Designing a nanobody against a Cellulomonas haloacid dehalogenase

A tryptophan in a loop just beyond a helix is the landmark of this site on the Cellulomonas haloacid dehalogenase. Glutamates flank it, and a methionine and a tyrosine lie nearby. The binder is a 117-residue nanobody. All structures and binding changes here come from computation, and none has been checked by experiment.

Target sequence: MPEQRGGVLATDLDGTVVDVNTFPYFVRFLTRRLVAERRPAALGALVAAGVLRKLHVLPHHAFKRLVCDLGAGVPADQVADWARTMLAEHGHPEVVAMVREWEGRTILTTAAPQVYADHLAAALDIPEVHASYVRQRTLVNNEGPQKTVRLRAAGLDRVDVFLTDDTVIDLPMAELADVVYEVRHGGRIREFEVRPGSGAGPA

Starting nanobody: EVQLVESGGGLVQPGGSLRLSCVGSGRGFAFYDVGWYRQAPGQEPEFLARITVGGSTNYADSVKGRFTISRDLAKSTVYLQMDYLKPEDTAVYYCNAYNRFTGKEAWGQGTQVTVSS

A model of the two together, with the target as the first chain:
Amino acid sequence: MPEQRGGVLATDLDGTVVDVNTFPYFVRFLTRRLVAERRPAALGALVAAGVLRKLHVLPHHAFKRLVCDLGAGVPADQVADWARTMLAEHGHPEVVAMVREWEGRTILTTAAPQVYADHLAAALDIPEVHASYVRQRTLVNNEGPQKTVRLRAAGLDRVDVFLTDDTVIDLPMAELADVVYEVRHGGRIREFEVRPGSGAGPA
Amino acid sequence: EVQLVESGGGLVQPGGSLRLSCVGSGRGFAFYDVGWYRQAPGQEPEFLARITVGGSTNYADSVKGRFTISRDLAKSTVYLQMDYLKPEDTAVYYCNAYNRFTGKEAWGQGTQVTVSS
């Protein structure tokens, strides 16, 4: 059976495959698109929401929902071009090589919006994307434990390899992986022990 | 299936240094643990050093402190830096790769290292 040859690799996006958080870069891309299309009302809404988010008046999930909605209106080929540029300029070469060389099923699992994560996955030759999206006007945020919910919905109780730069937030996913590679500063890879030896510290 | 090509062998004076390279080709090499072995004529093969995908290293006692294994995953290359070489280091040096996820293994054809005046 072909599926039994390589197993399953799951990877995070931000800080893992790429060396940045892609969300602010996508907001900047959206801003440039709204200026180019001469849409001052939408631009004003995006800028105002961004300011209110920085002032902690607007919740992050509400801002992310707006970005998802605006991103859905951008032609797919323009988002694809942006995604290829993000990977070329910010990809961790060693991590990208690992993802592309995995001989089994690969999954991109990320809190990043689906509207652009699909295009980054396509540029990485990853056919399966678990990302954040809007359903019935509500943000489904694929972060932390939600990543494991989405994994199980895809029929998986575990993965063979998990790549992440944040073993605290991604601990639920890390606990379902046989091997975890933590991506460190500069794109260096280290095997992370999910359950290190007993610490003497207080719980 | 991966193939391995060693290079960097040659003649060196005692006390000198060499750096061996093992270049892997073929899909999946990024997930292979890579090691170096050597064999002198009439001797048993000897394990020297191994580096995992995650960068953990292990050395034979006979070479600790003199040999250093390192890896550039993006270039599909593993290096063996050999310092303070002695005549007893004279051997053919082999690269070995093992994928713990699939069980596949590959060997290089070897590179000659000669330490002599």

Numbering runs sequentially along each chain, with no antibody scheme, and edits always refer to the binder. At the start, the binder's CDR1 loop lies against target M98, E101 and W102, CDR2 meets target Y181, and CDR3 reaches target W102, V161, V179, Y181 and E191. Each mutant is made from, and compared with, the working design, the best one so far.

1. Problem: What does G54Y do in CDR2? Solution: It is predicted to destabilize the complex severely. Binder G54 only grazes target Y181, I189, R190 and E191, and with tyrosine there no reliable pose emerges. The ring probably needs more room than these strand residues leave. The edit is dropped.

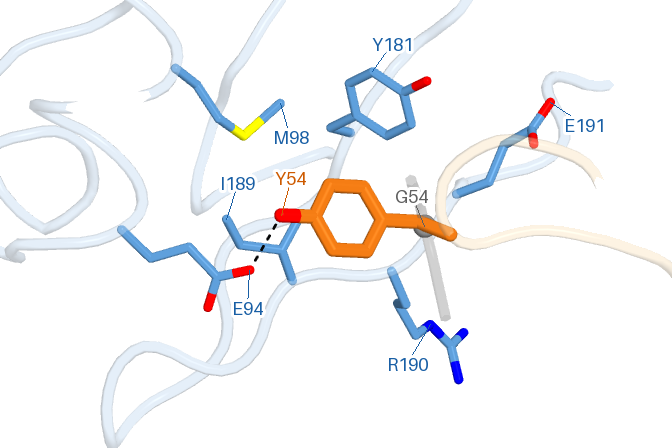
G54Y near target Y181, I189, R190 and E191, with the old side chain gray, the new one orange and target residues blue. Only one of the repeated predictions is pictured each time, with dashes for its possible hydrogen bonds; the description keeps to bonds found in a majority of the models.

2. Problem: How does F31G in CDR1 affect binding? Solution: Predicted binding is greatly reduced. Binder F31 rests against target L9, M98, E101 and W102, and the glycine mutant cannot be placed with confidence. Removing the side chain likely empties a largely hydrophobic patch and loosens the loop. F31 stays.

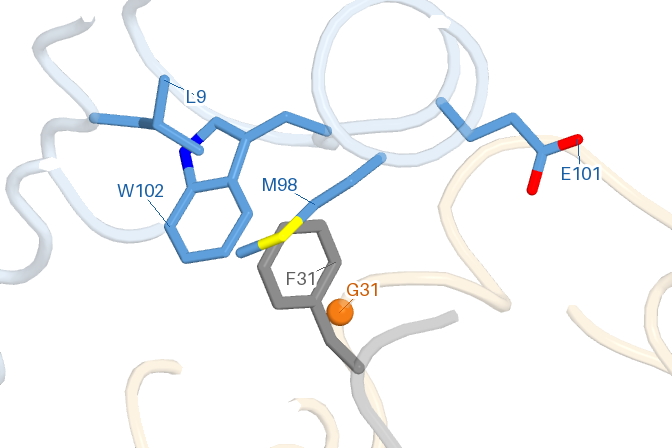
F31G with target L9, M98, E101 and W102.

3. Problem: What follows from V53A in CDR2? Solution: The mutant is a poorer predicted binder. Alanine touches target Y181 as valine did, but binder F29 loses its backbone hydrogen bond to target E101, A30 loses its packing there, and framework A74 leaves target P93. The smaller side chain may let the nanobody shift. V53 stays.

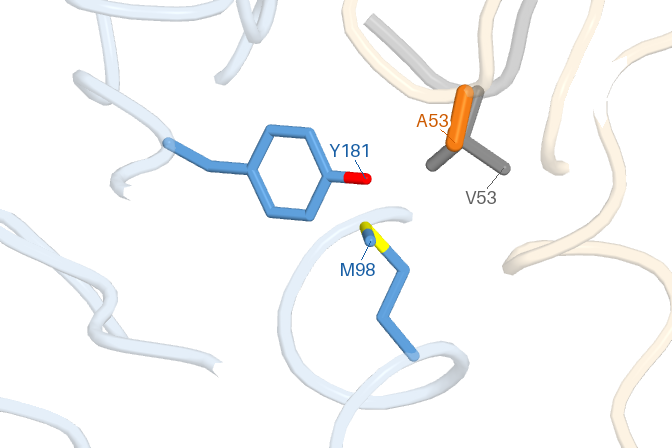
V53A with target M98 and Y181.

4. Problem: What happens with G54A in CDR2 and K104R in CDR3? Solution: The pair is predicted to strengthen binding. Binder A54 packs against target Y181, I189 and R190, which glycine only skimmed. Binder R104 forms a salt bridge with target E103, which lysine hardly reached. Binder R27 and the G28 backbone also gain contacts with target E101. A methyl filling a small gap and a better-placed positive charge are both plausible causes. Both edits enter the working design.

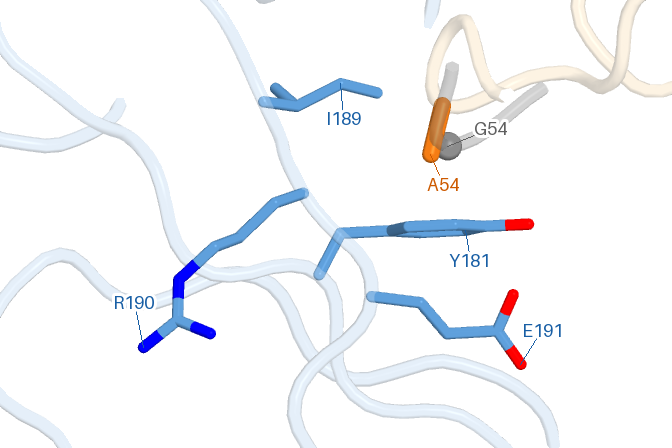
G54A with target Y181, I189, R190 and E191.

5. Problem: How do G28E in CDR1 and F101S in CDR3 fare together? Solution: They are predicted to weaken binding sharply, and no dependable pose is found. Binder G28 had a backbone hydrogen bond with target E101, while binder F101 lay on target W102, V161 and V179. Serine cannot cover that hydrophobic surface, and the added glutamate may be repelled by the acidic target. Either could be responsible, and neither is kept.

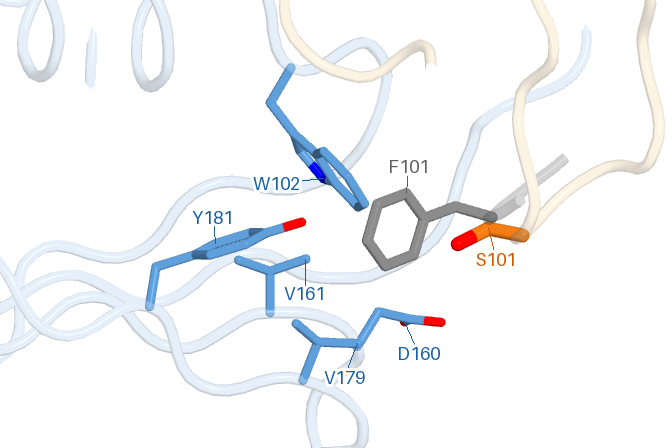
F101S, laid onto the earlier design's pose, with target W102, D160, V161, V179 and Y181.

6. Problem: What is the effect of F31L with F101N? Solution: This mutant is a far poorer predicted binder. Both original phenylalanines touch target W102, with binder F31 also meeting target L9 and M98, and binder F101 meeting target V161 and V179. The mutant has no trustworthy pose. Losing both rings, one to a polar amide, probably strips away much hydrophobic contact. Both edits are discarded.

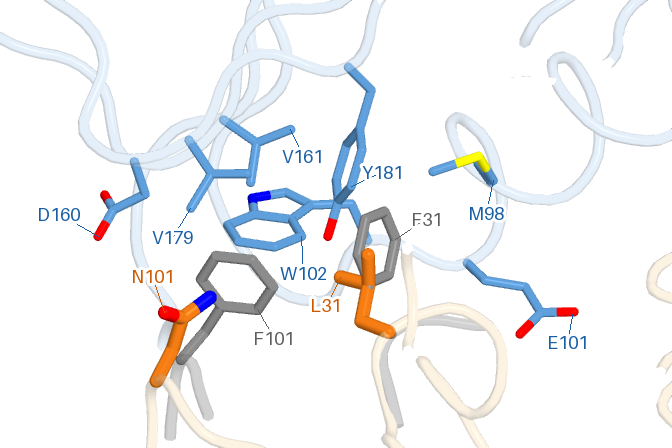
F31L and F101N, laid onto the earlier design's pose, with target M98, W102, V161 and V179.

7. Problem: What comes of combining G28K, F31Y and F101V? Solution: Predicted binding falls steeply, and the pose becomes uncertain. The edits fall on the binder's backbone link to target E101 and on both rings that contact target W102. Tyrosine brings a hydroxyl toward nonpolar surface, valine has less reach, and lysine may restrict the loop, but their effects cannot be separated. The working design stands.

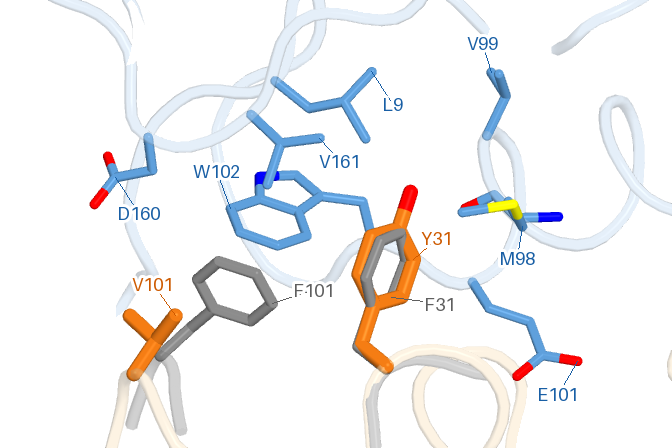
F31Y and F101V, laid onto the earlier design's pose, with target L9, M98, W102 and V161.

8. Problem: What does F31L do alone? Solution: It is predicted to destabilize the complex markedly. Leucine keeps contact with target M98 and W102 but misses L9. Binder R27 also leaves target E103, while G28 and A30 lose their backbone hydrogen bond and packing, respectively, with target E101. In this setting, the larger ring seems to help seat CDR1. F31 is retained.

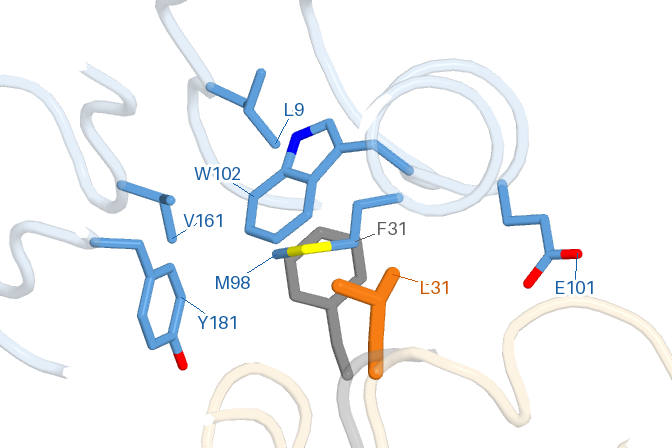
F31L with target L9, M98, E101 and W102.

9. Problem: How does A30I in CDR1 change the picture? Solution: Predicted binding is improved. Alanine packed against target M98 and E101, and isoleucine adds A97 on the same helix. The backbone hydrogen bonds from binder positions 28, 29 and 30 to target E101 disappear, so the broader nonpolar contact apparently outweighs them. I30 joins the working design.

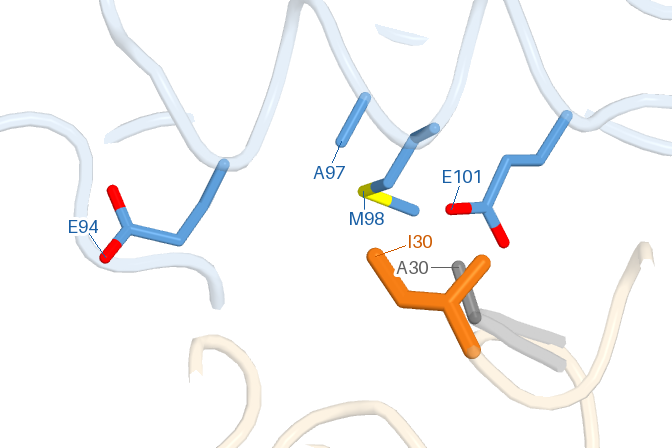
A30I with target E94, A97, M98 and E101.

10. Problem: What does F31L do with I30 beside it? Solution: Predicted binding is essentially unchanged. Leucine again touches target M98 and W102 without L9. This time binder G28 gains a backbone hydrogen bond to target E101, I30 trades target E101 for E94, and binder F101 reaches target Y181, although R27 leaves target E103. Since the same edit was costly beside A30, isoleucine seems to compensate for the smaller neighbor. With no gain, F31 stays.

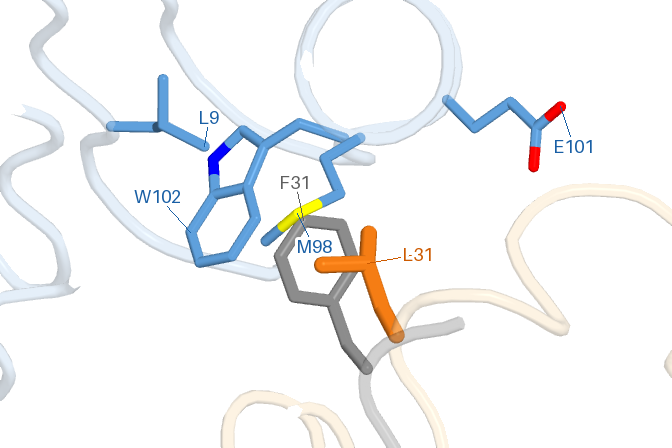
F31L with target L9, M98, E101 and W102.

11. Problem: What results from F31Y with A54S? Solution: The pair is predicted to weaken binding drastically, leaving no credible pose. Binder F31 had lain on target L9, M98 and W102, and A54 on target Y181, I189, R190 and E191. Each edit adds a hydroxyl that may be buried without a partner, though neither is tested alone. Both are set aside.

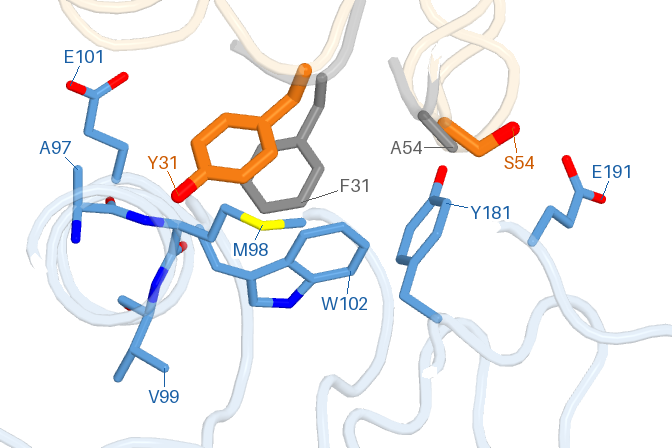
F31Y and A54S, laid onto the earlier design's pose, with target M98, W102, Y181 and E191.

12. Problem: How does the complex respond to S56D in CDR2? Solution: Predicted binding stays about level. Binder S56 has no lasting contact with the target, and aspartate brings a negative charge near target E191. Any repulsion appears minor, perhaps because water screens this edge of the interface. The edit is not adopted.

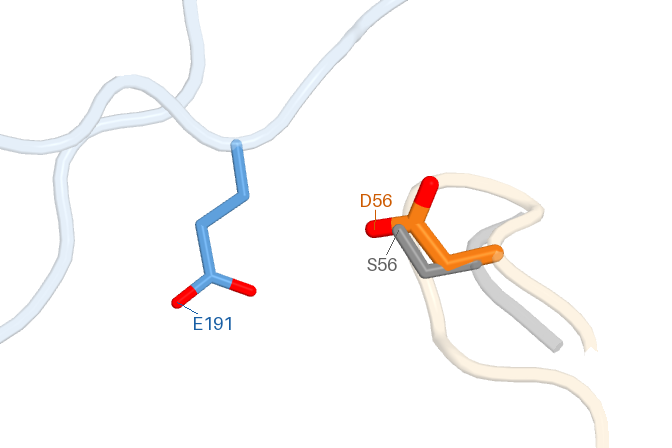
S56D with target E191.

13. Problem: What do G28H and V53P do together? Solution: They make a much poorer predicted binder, with no well-defined pose. Binder G28 had only brushed target E101, while V53 packed against target Y181. Proline may distort CDR2, and histidine may not suit the backbone shape that glycine allows in CDR1. Neither edit is carried forward.

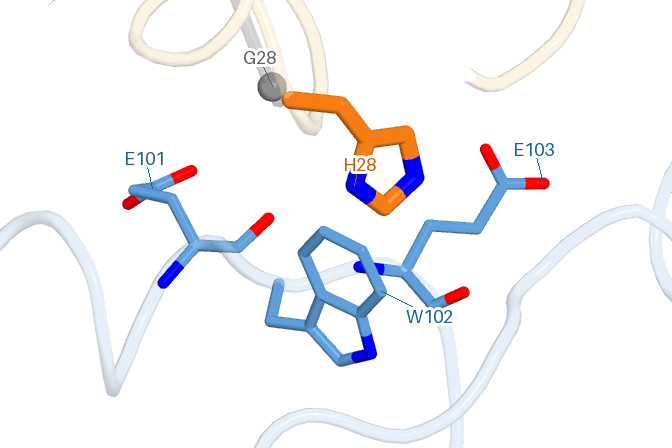
G28H with target E101, W102 and E103.

14. Problem: What is the outcome of F31L, V53I and, in CDR3, T102F? Solution: The trio is predicted to stabilize the complex. Binder L31 gives up target L9 but keeps M98 and W102. I53 keeps target Y181 and adds M98. Binder T102 had merely grazed target G6, whereas F102 lies across target G7, W102, E103 and G104. Binder R104 now packs against target E103, and positions 27, 28 and 30 shift as in mutant 10. Because F31L alone was neutral there, the gain probably comes from the added nonpolar bulk at 53, 102 or both. All three edits enter the working design.

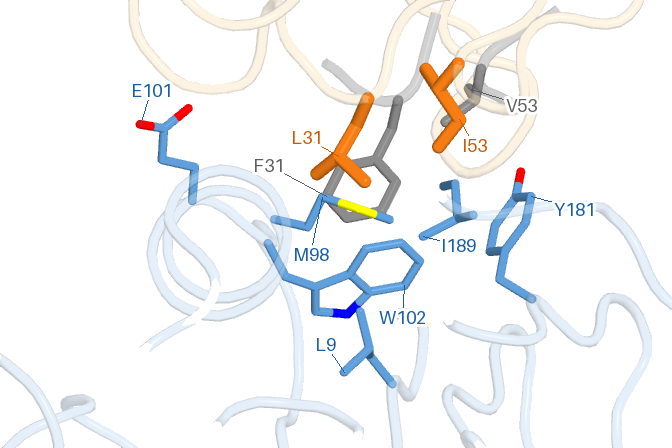
F31L and V53I with target L9, M98, W102 and Y181.

15. Problem: How do G28K and R104H compare with the working design? Solution: Predicted binding is reduced. Glycine offered a backbone hydrogen bond to target E101, while binder K28 bonds to that residue's backbone, forms a salt bridge with it and touches target E103. However, binder H104 has only a hydrogen bond to target E103, where arginine had packing and a salt bridge. Binder R27 also loses its bond to the backbone of target R100. These losses may outweigh the new contacts, and both edits are dropped.

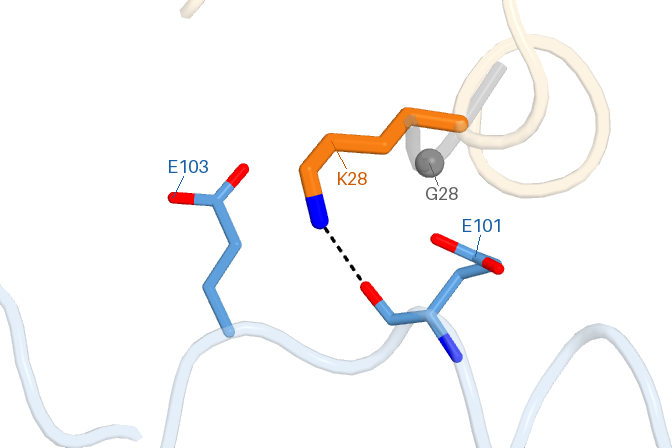
G28K with target E101 and E103.

16. Problem: What does F29S in CDR1 bring about? Solution: It is predicted to weaken binding. Both phenylalanine and serine make only glancing contact with target E101, so the interface does not explain the result. The ring may support the loop from within the nanobody. F29 stays.

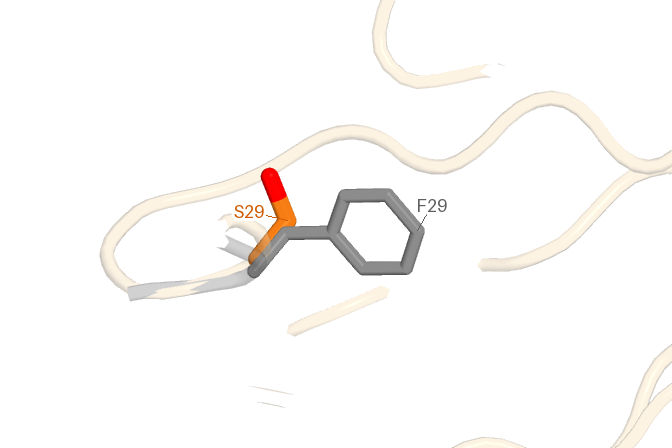
F29S, with no target residue close enough to be drawn.

17. Problem: What happens with F101Y and R104K in CDR3? Solution: Together they are predicted to destabilize the complex strongly. Binder Y101 still touches target W102 and V161 and gains a hydrogen bond to target Y181, but loses V179. Binder K104 keeps the salt bridge to target E103 without arginine's packing, and binder R100 loses its salt bridge to target E191. The hydroxyl may displace CDR3, although the lysine could also contribute. Neither edit is kept.

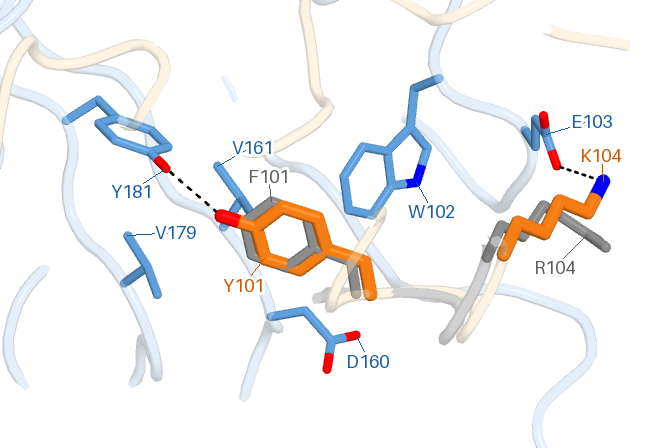
F101Y and R104K with target W102, E103, V161, V179 and Y181.

The best design is mutant 14, which carries A30I, F31L, V53I, G54A, T102F and K104R. It is a far better predicted binder than the start, and its modelled interface is of moderate confidence.

Final nanobody: EVQLVESGGGLVQPGGSLRLSCVGSGRGFILYDVGWYRQAPGQEPEFLARITIAGSTNYADSVKGRFTISRDLAKSTVYLQMDYLKPEDTAVYYCNAYNRFFGREAWGQGTQVTVSS

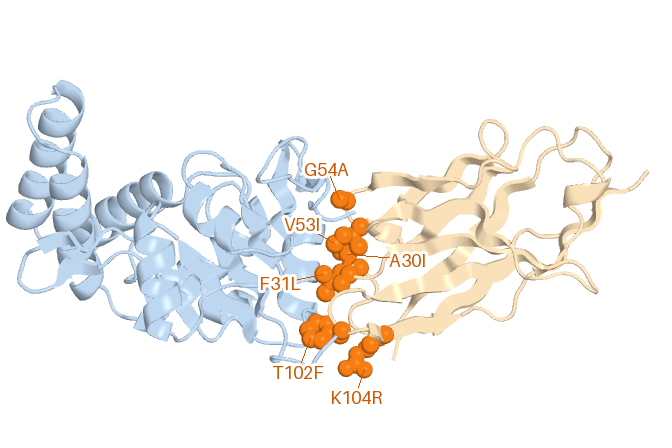
The final complex, with the target pale blue, the binder pale orange and the side chains that differ from the start as orange spheres.

For this target, the predictions favor nonpolar cover around its M98 and W102. Binder position 30 suits isoleucine against the helix, and 31 needs a sizable hydrophobic residue, either phenylalanine or, with I30 present, leucine. Phenylalanine is favored at binder 101, over target W102, V161 and V179, although every replacement came with other edits. The best design also has isoleucine at 53, between target M98 and Y181, and phenylalanine at 102, across the target's tryptophan loop. Binder 54 appears to have room for a methyl group against the strands.

Around this core, the predictions favor binder arginines at 100 and 104, paired with target E191 and E103, along with G28 and F29 in CDR1. They argue against a bulky ring at 54 and against trimming 29 to serine, 31 to glycine or 53 to alanine. Less certainly, because the evidence comes from combined edits, they also disfavor polar groups at 31, 54 and 101 and proline at 53.